The starting design is a 65-residue minibinder that lays two helices against its target, a Knr4/Smi1-like domain-containing protein. All structures and outcomes described here are computed predictions, not experimental measurements.

Target sequence: MWREMIGRLYDDAEFAEPASDEAINQIERLLGQAVPDELRELLRQTNGVRAEYGSGLVWSAQEIIKGNTEFRQSADFAELYMSFDQLMFMGDNGGGDQFAYVRVPARPGDVFVWDHETDERKWVARSLEDYLERRAGSDGDDWYK

Starting design: GREIRKGIRKSAIRVYPYQQRIKMYLDYLEHKNASGKAIRDIFRIIKKDTKRIKRHETFIIKNSQ

Predicted starting complex, target first:
């Protein structure tokens, strides 16, 4: 299960109480995009995960809504960056870069990083599990750079 | 000119998350019983983030006023 796997990979993982189905469904209603099955299942076991010294390894349902809404609606970001409408951010490196699924067109399971310095949207993992494994192997570094 | 002012604004926006990560890591060290590995990882990344901040600060200072 997700909690057991993450606990093995990240010795400082901090879990939360499960997200309700209503909280998870609200992501879909407010962002207008389906939540990938693997993310839904993780959130049903823990409403986000903090790890690697406080970073948002996987965001809570509330953080996903807030973060994606803010990034999509920011006038300041619209002047500097390509649209975020196609991405569903779900994690961060603590330093400004964010991890996302691509939802338009859908790339089911694939995880991308948004590099906040360059605006690059780069594939980093084939699934949520792969993302967690690759990230754990990097000792907190920005392995995708 | 306009491109320089835009560059200054971009640098300021890009610096803030590095400052926040350094703060987050120092807070972790203060409140958690960090392992030797965690301490090494944290300071390695703080060093990198400090260099990134310095690069952006240098750009802003050079191109201000």
């Amino acid at each position: 299960m997700w909690r057991e796997m993450i606990g093995r990979l990240y010795d400082d993982a901090e879990f939360a109480e499960p997200a309700s189905d209503e909280a998870i469904n609200q992501i879909e209603r407010l962002l207008g995009q389906a939540v990938p099955d693997e993310l839904r299942e993780l959130l049903r076991q823990t409403n986000g995960v903090r790890a690697e010294y406080g970073s948002g390894l996987v965001w809570s349902a509330q953080e996903i809504i807030k973060g994606n809404t803010e990034f999509r609606q920011s006038a300041d970001f619209a002047e500097l960056y390509m649209s975020f409408d196609q991405l569903m951010f779900m994690g961060d490196n603590g330093g400004g870069d964010q991890f996302a699924y691509v939802r338009v067109p859908a790339r089911p399971g694939d995880v991308f990083v948004w590099d906040h310095e360059t605006d690059e949207r780069k594939w980093v993992a084939r699934s949520l599990e792969d993302y967690l494994e690759r990230r754990a192997g990097s000792d907190g570094d920005d392995w995708y750079k | 000119g306009r491109e320089i002012r835009k560059g200054i604004r971009k640098s300021a926006i890009r610096v803030y998350p590095y400052q926040q990560r350094i703060k987050m890591y120092l807070d972790y060290l203060e409140h958690k019983n960090a392992s030797g590995k965690a301490i090494r990882d944290i300071f390695r990344i703080i060093k990198k983030d400090t260099k990134r901040i310095k690069r952006h600060e240098t750009f802003i200072i050079k191109n201000s006023q």

The binder's first helix runs from the target's Glu79 and Leu80, past His116 and Glu117, and over a glycine-rich loop (Gly94 to Gly96) to Tyr53. That target tyrosine is enclosed by side chains from both helices. The second helix also presents a row of lysines and arginines to the target's acidic Asp139, Asp141, Asp142 and Glu117.

## Mutant 1: Lys37Glu

Lys37Glu ranks far lower than the starting design. Lys37, in the binder's second helix, forms a salt bridge with the target's Asp139, and with glutamate there no reliable binding pose emerges. The charge reversal probably turns attraction into repulsion beside an acidic loop. The lysine stays.

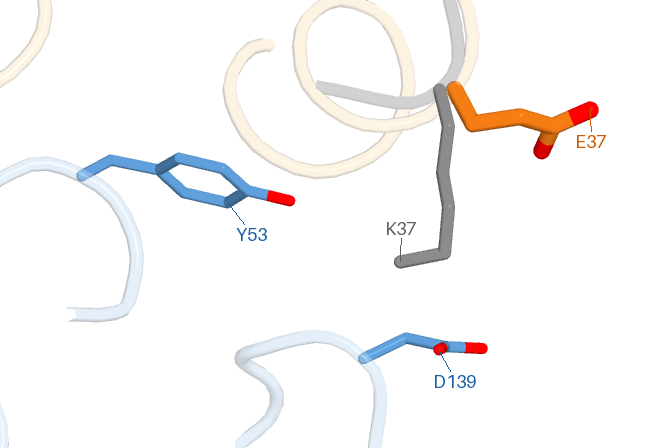
Lys37Glu overlaid on the earlier pose, with the old side chain gray, the new one orange, and target residues Tyr53 and Asp139 blue. In every panel, a dashed line is a polar contact in that particular model; some don't hold up in repeat predictions, and the text doesn't count them.

## Mutant 2: Tyr18Phe

Tyr18Phe also ranks far lower than the start. In the first helix, Tyr18 rests against the target's His116 and Glu117 and hydrogen-bonds to the latter. Phenylalanine keeps the ring without the hydroxyl, but the mutant cannot be placed on the target with confidence, so it is unclear whether that bond explains the drop. The mutation is discarded.

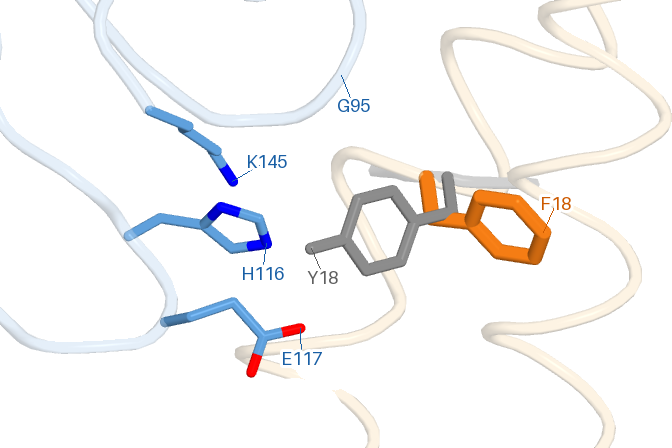
Tyr18Phe overlaid on the earlier pose, beside target residues Gly95, His116, Glu117 and Lys145.

## Mutant 3: Arg14Ser

Arg14Ser ranks higher and becomes the best design so far. Arg14, in the first helix, lies against the target's His116 and Glu117 and hydrogen-bonds to the Glu117 backbone. Serine retains only a backbone hydrogen bond to His116. Elsewhere, the binder's Tyr18 gains contact with target Gly95, while its Arg21 and Tyr28 lose their links to Asp142 and Asp12. These contacts do not readily explain the gain, though a small side chain may let the helix settle more comfortably.

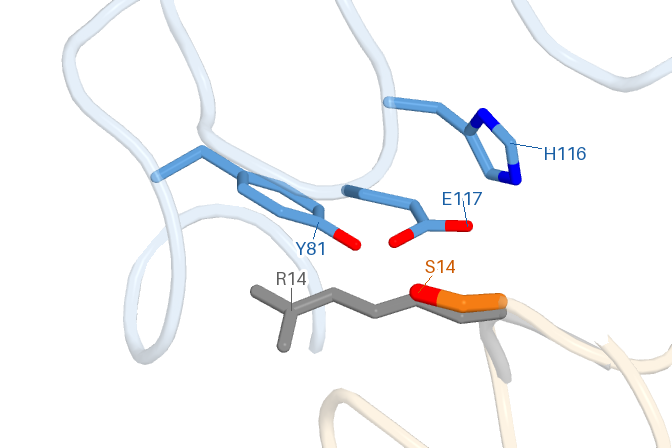
Arg14Ser near target residues Tyr81, His116 and Glu117.

## Mutant 4: Asp41Asn

Adding Asp41Asn leaves the ranking about level with the best design so far. Asp41, in the second helix, hydrogen-bonds to the target's Tyr53 and touches both it and Asp139. Asparagine preserves these contacts and adds a hydrogen bond to the Asp139 backbone. Removing a negative charge near an acidic residue looks sensible, yet brings no clear benefit, and aspartate is retained.

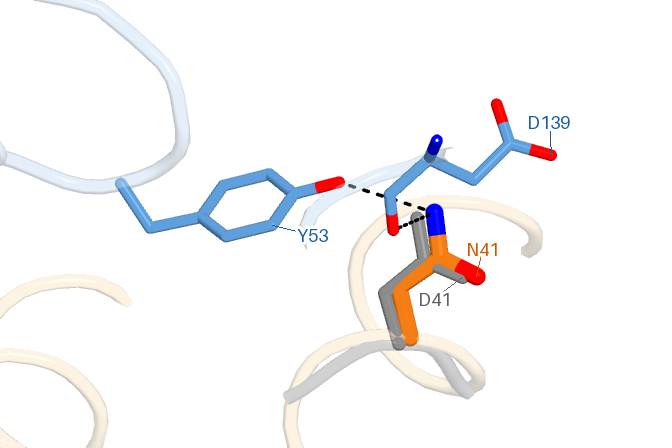
Asp41Asn beside target residues Tyr53 and Asp139.

## Mutant 5: Pro17Asn

With Pro17Asn the design ranks higher. Pro17 sits within the first helix, against the target's Gly95 and Gly96; asparagine keeps both contacts and reaches His116 too. The binder's Lys10 gains a hydrogen bond to the target's Leu80 backbone, Ser14 exchanges its backbone bond to His116 for another hydrogen bond to that residue, and Arg21 recovers its salt bridge with Asp142.

Proline lacks the backbone NH needed for regular helical hydrogen bonding, so its removal plausibly helps the helix fit. Arg14Ser + Pro17Asn is now the best design so far.

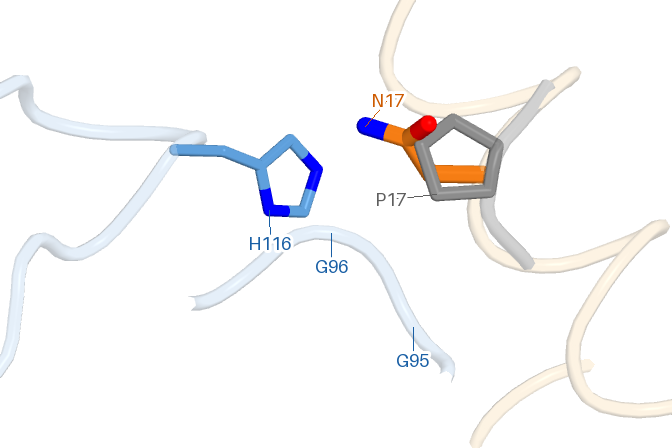
Pro17Asn with target residues Gly95, Gly96 and His116.

## Mutant 6: Lys32Arg

Lys32Arg makes no appreciable difference to the ranking. From the loop between the binder's helices, either side chain forms a salt bridge with the target's Glu14. The two positive groups appear interchangeable here, and lysine remains.

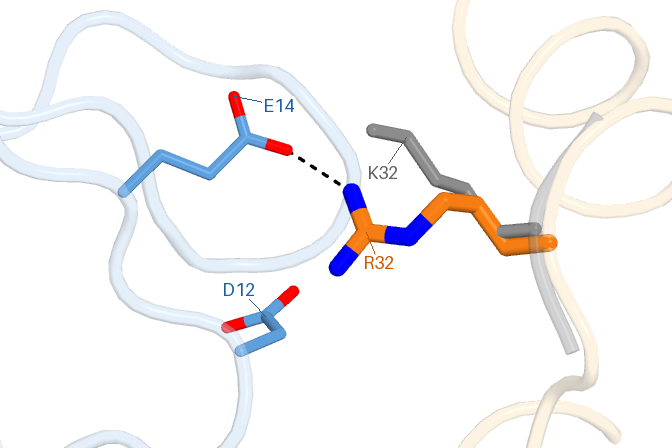
Lys32Arg near target residues Asp12 and Glu14.

## Mutant 7: Met24Leu

The Met24Leu mutant ranks alongside the best design so far. Met24, in the first helix, stretches across the target's Gly54, Ser55 and Gly94, whereas the shorter, branched leucine meets only Gly54. Methionine's extra reach seems to contribute little, but leucine offers no advantage and is not adopted.

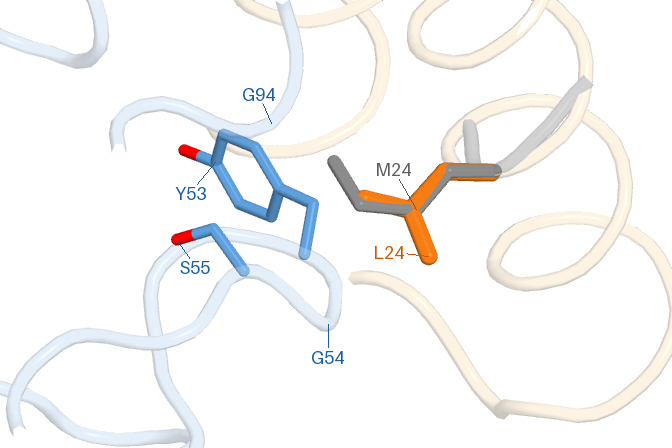
Met24Leu among target residues Tyr53, Gly54, Ser55 and Gly94.

## Mutant 8: Lys10Ile

Lys10Ile ranks far lower. Lys10, early in the first helix, lies along the target's Leu80 and Tyr81 and hydrogen-bonds to the Leu80 backbone. The isoleucine mutant has no convincing docked arrangement. A likely interpretation is that the site suits lysine's flexible hydrocarbon stem and polar tip together, which a short, branched hydrophobic residue cannot imitate. Lys10 is kept.

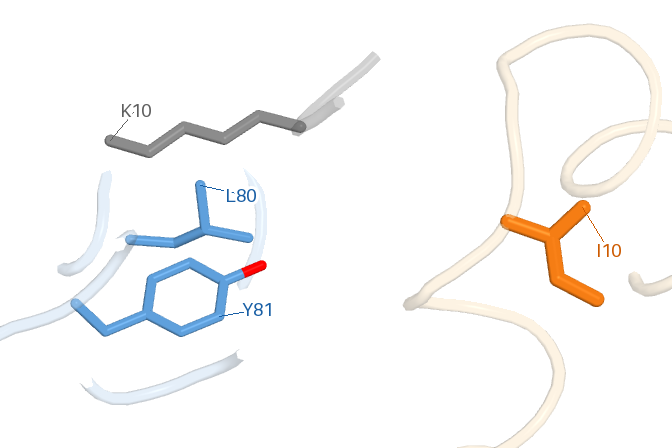
Lys10Ile overlaid on the earlier pose, next to target residues Leu80 and Tyr81.

## Mutant 9: Gly36Glu

After Gly36Glu, the ranking is essentially unchanged. Position 36 lies near the start of the second helix, and neither residue makes lasting contact with the target. That probably explains why glutamate is tolerated here but not at the neighboring binder position 37, which faces target Asp139. The mutation is set aside.

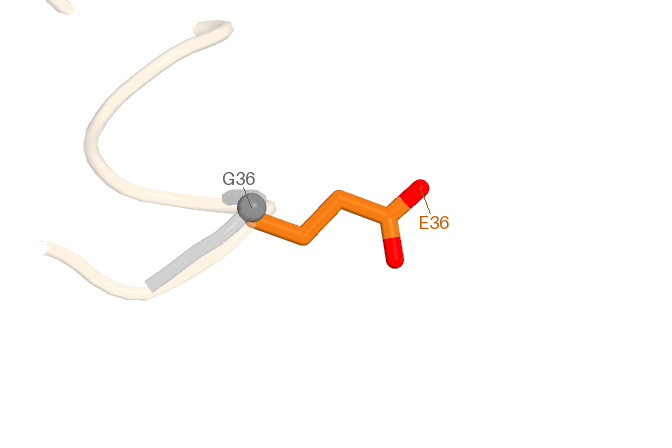
Gly36Glu, with no target residue close enough to be drawn.

## Mutant 10: Asp41Asn

Asp41Asn, now made on Arg14Ser + Pro17Asn, again ranks about the same as the best design so far. Asparagine keeps the hydrogen bond to the target's Tyr53 and the packing against Tyr53 and Asp139, while removing the close approach of two negative charges. That repulsion apparently costs little, and Asp41 stays.

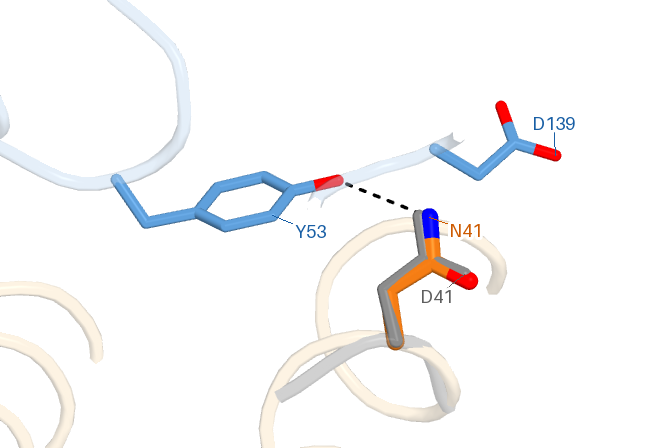
Asp41Asn shown with target residues Tyr53 and Asp139.

## Mutant 11: Tyr18Ile

Tyr18Ile holds roughly the same rank. Isoleucine loses tyrosine's hydrogen bond to the target's Glu117 and only grazes Gly95, His116 and Glu117. Meanwhile, the binder's Arg21 gains a backbone-to-backbone hydrogen bond with target Gly94, and its Arg52 forms a salt bridge with Glu117 while approaching the like-charged Lys145.

These shifts may compensate for the loss. The tyrosine's hydrogen bond is thus dispensable in this design and cannot simply account for Tyr18Phe, which was made on the starting sequence. Tyrosine is carried forward.

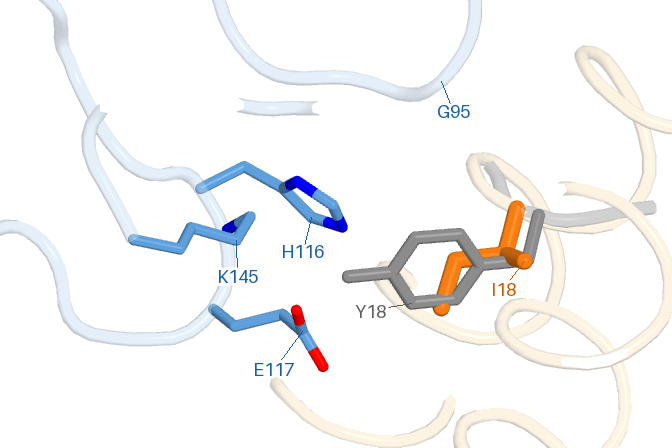
Tyr18Ile near target residues Gly95, His116, Glu117 and Lys145.

## Mutant 12: Asn17Ala

Asn17Ala ranks on a par with the best design so far. Asparagine packs against the target's Gly95, Gly96 and His116, while alanine merely brushes these and Gly94. Since so small a side chain does as well, the earlier gain at position 17 probably owes more to removing proline than to asparagine's contacts. Asn17 remains.

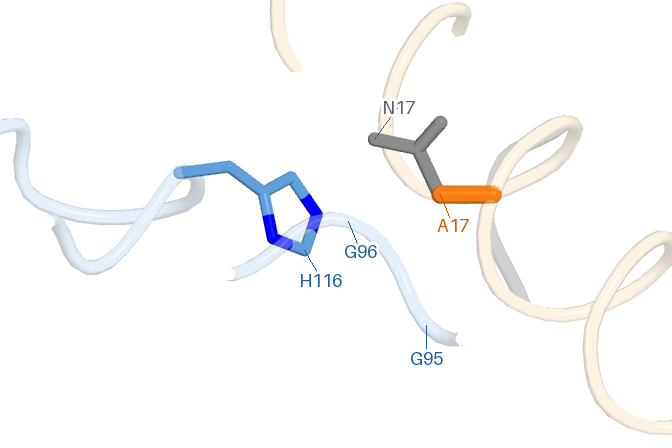
Asn17Ala beside target residues Gly95, Gly96 and His116.

## Mutant 13: Asp41Trp

Asp41Trp produces no clear movement in rank. Tryptophan gives up the hydrogen bond to the target's Tyr53 but spreads over Glu52, Tyr53, Asp139 and Gly140. Other contacts rearrange: the binder's Arg21 switches from target Asp142 to Asp141, and its Lys37 gains a salt bridge with Asp11, while its Tyr28 loses a hydrogen bond to Asp12. Position 41 seems to accommodate bulk without rewarding it, so aspartate is kept.

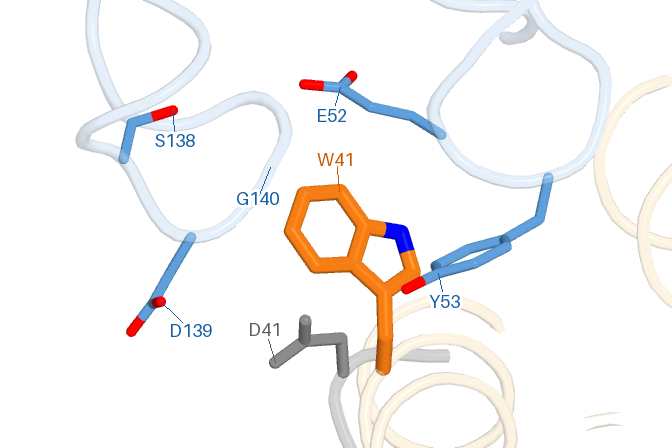
Asp41Trp among target residues Glu52, Tyr53, Ser138, Asp139 and Gly140.

## Mutant 14: Ile13Met

The ranking stays about even with Ile13Met. Ile13, in the first helix, makes only glancing contact with the target's Leu80 and Tyr81. The longer methionine reaches target Phe77, and the binder's Arg21 gains a backbone-to-backbone hydrogen bond with Gly94. Neither addition yields a net gain, and the mutation is not retained.

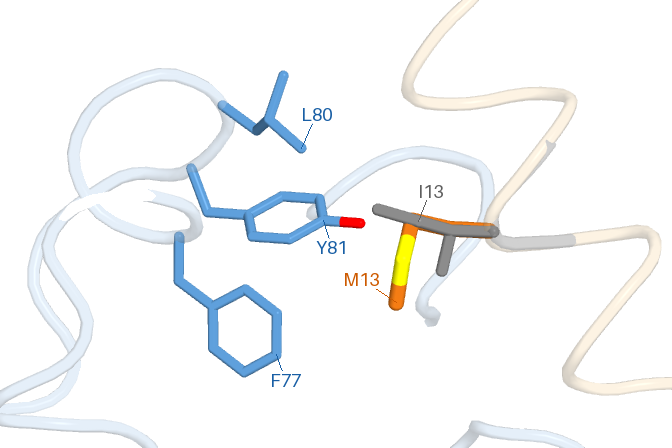
Ile13Met with target residues Phe77, Leu80 and Tyr81.

## Mutant 15: Tyr25Phe

Tyr25Phe ranks far lower than the best design so far. Tyr25, in the first helix, packs against the target's Tyr53, and the phenylalanine mutant yields no dependable model of the complex. Only a hydroxyl is removed, and it has no steady hydrogen bond to the target, so the contacts leave this drop unexplained. Tyr25 stays.

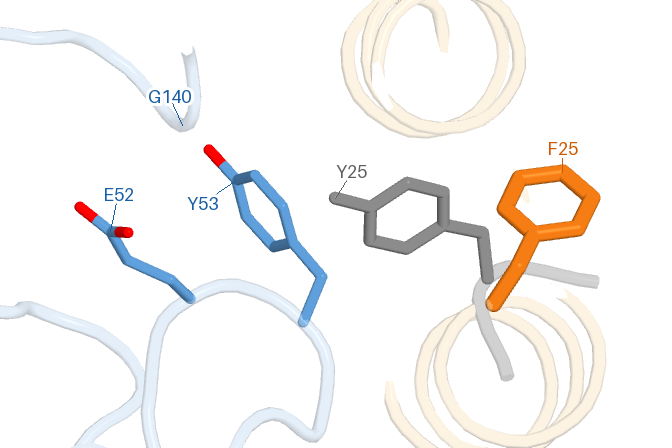
Tyr25Phe overlaid on the earlier pose, near target residues Glu52, Tyr53 and Gly140.

## Mutant 16: Ile13Val

Ile13Val ranks much like the best design so far. Valine is one carbon smaller than isoleucine and likewise only skims the target's Leu80 and Tyr81. Together with Ile13Met, this suggests that side-chain length matters little here. Isoleucine is retained.

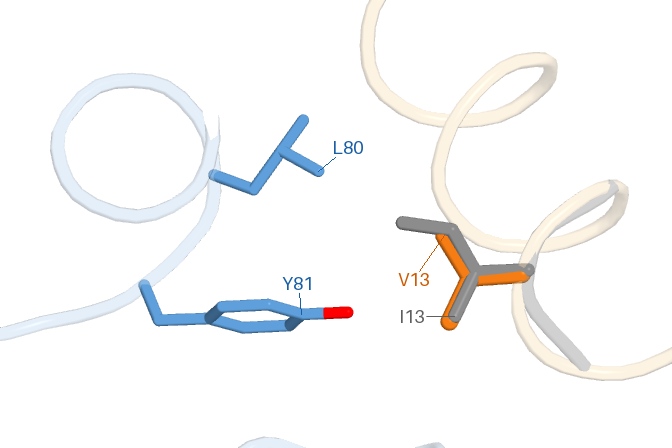
Ile13Val beside target residues Leu80 and Tyr81.

## The resulting design

The best design overall is Arg14Ser + Pro17Asn. It ranks far higher than the start, and its interface is predicted with confidence.

Final sequence: GREIRKGIRKSAISVYNYQQRIKMYLDYLEHKNASGKAIRDIFRIIKKDTKRIKRHETFIIKNSQ

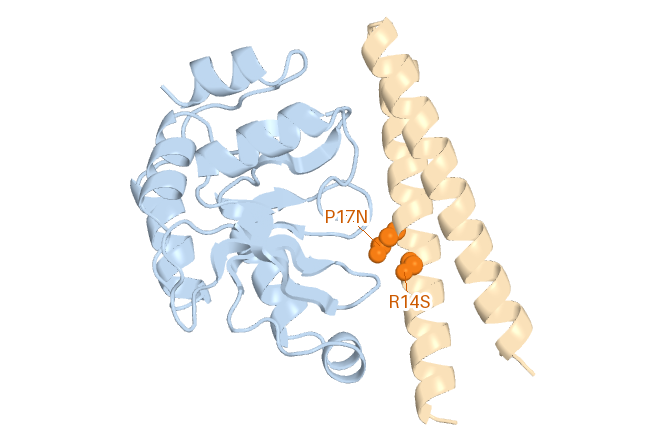
The final complex, with the target pale blue, the binder pale orange, and the side chains changed from the start as orange spheres.

## What the target wants from a binder

The predictions favor positive side chains facing the target's acidic surface. The binder's Lys37 and Arg52 pair with Asp139 and Asp142, its Arg44 and Lys48 with Asp141, and its Arg55 with Glu117. Its Arg9, Arg21 and Lys32 add salt bridges to Glu79, Asp142 and Glu14. Among these, only positions 37 and 32 are tested: charge reversal at 37 is strongly disfavored, while 32 accepts lysine or arginine.

The modelled packing centers on the target's Tyr53, surrounded by the binder's Tyr25, Tyr28, Ala38, Asp41 and Ile42, and on target Leu80 and Tyr81, where Lys10 combines packing with a hydrogen bond. Near the target's His116 and glycine-rich loop, the predictions prefer a small serine to arginine at binder position 14, and asparagine or alanine to proline at 17.

Binder positions 13, 24, 36 and 41 tolerate the substitutions tried without benefiting from them. The changes the predictions warn against are glutamate at 37, isoleucine at 10, and phenylalanine at 25 or 18, although position 18 accepts isoleucine in the improved design.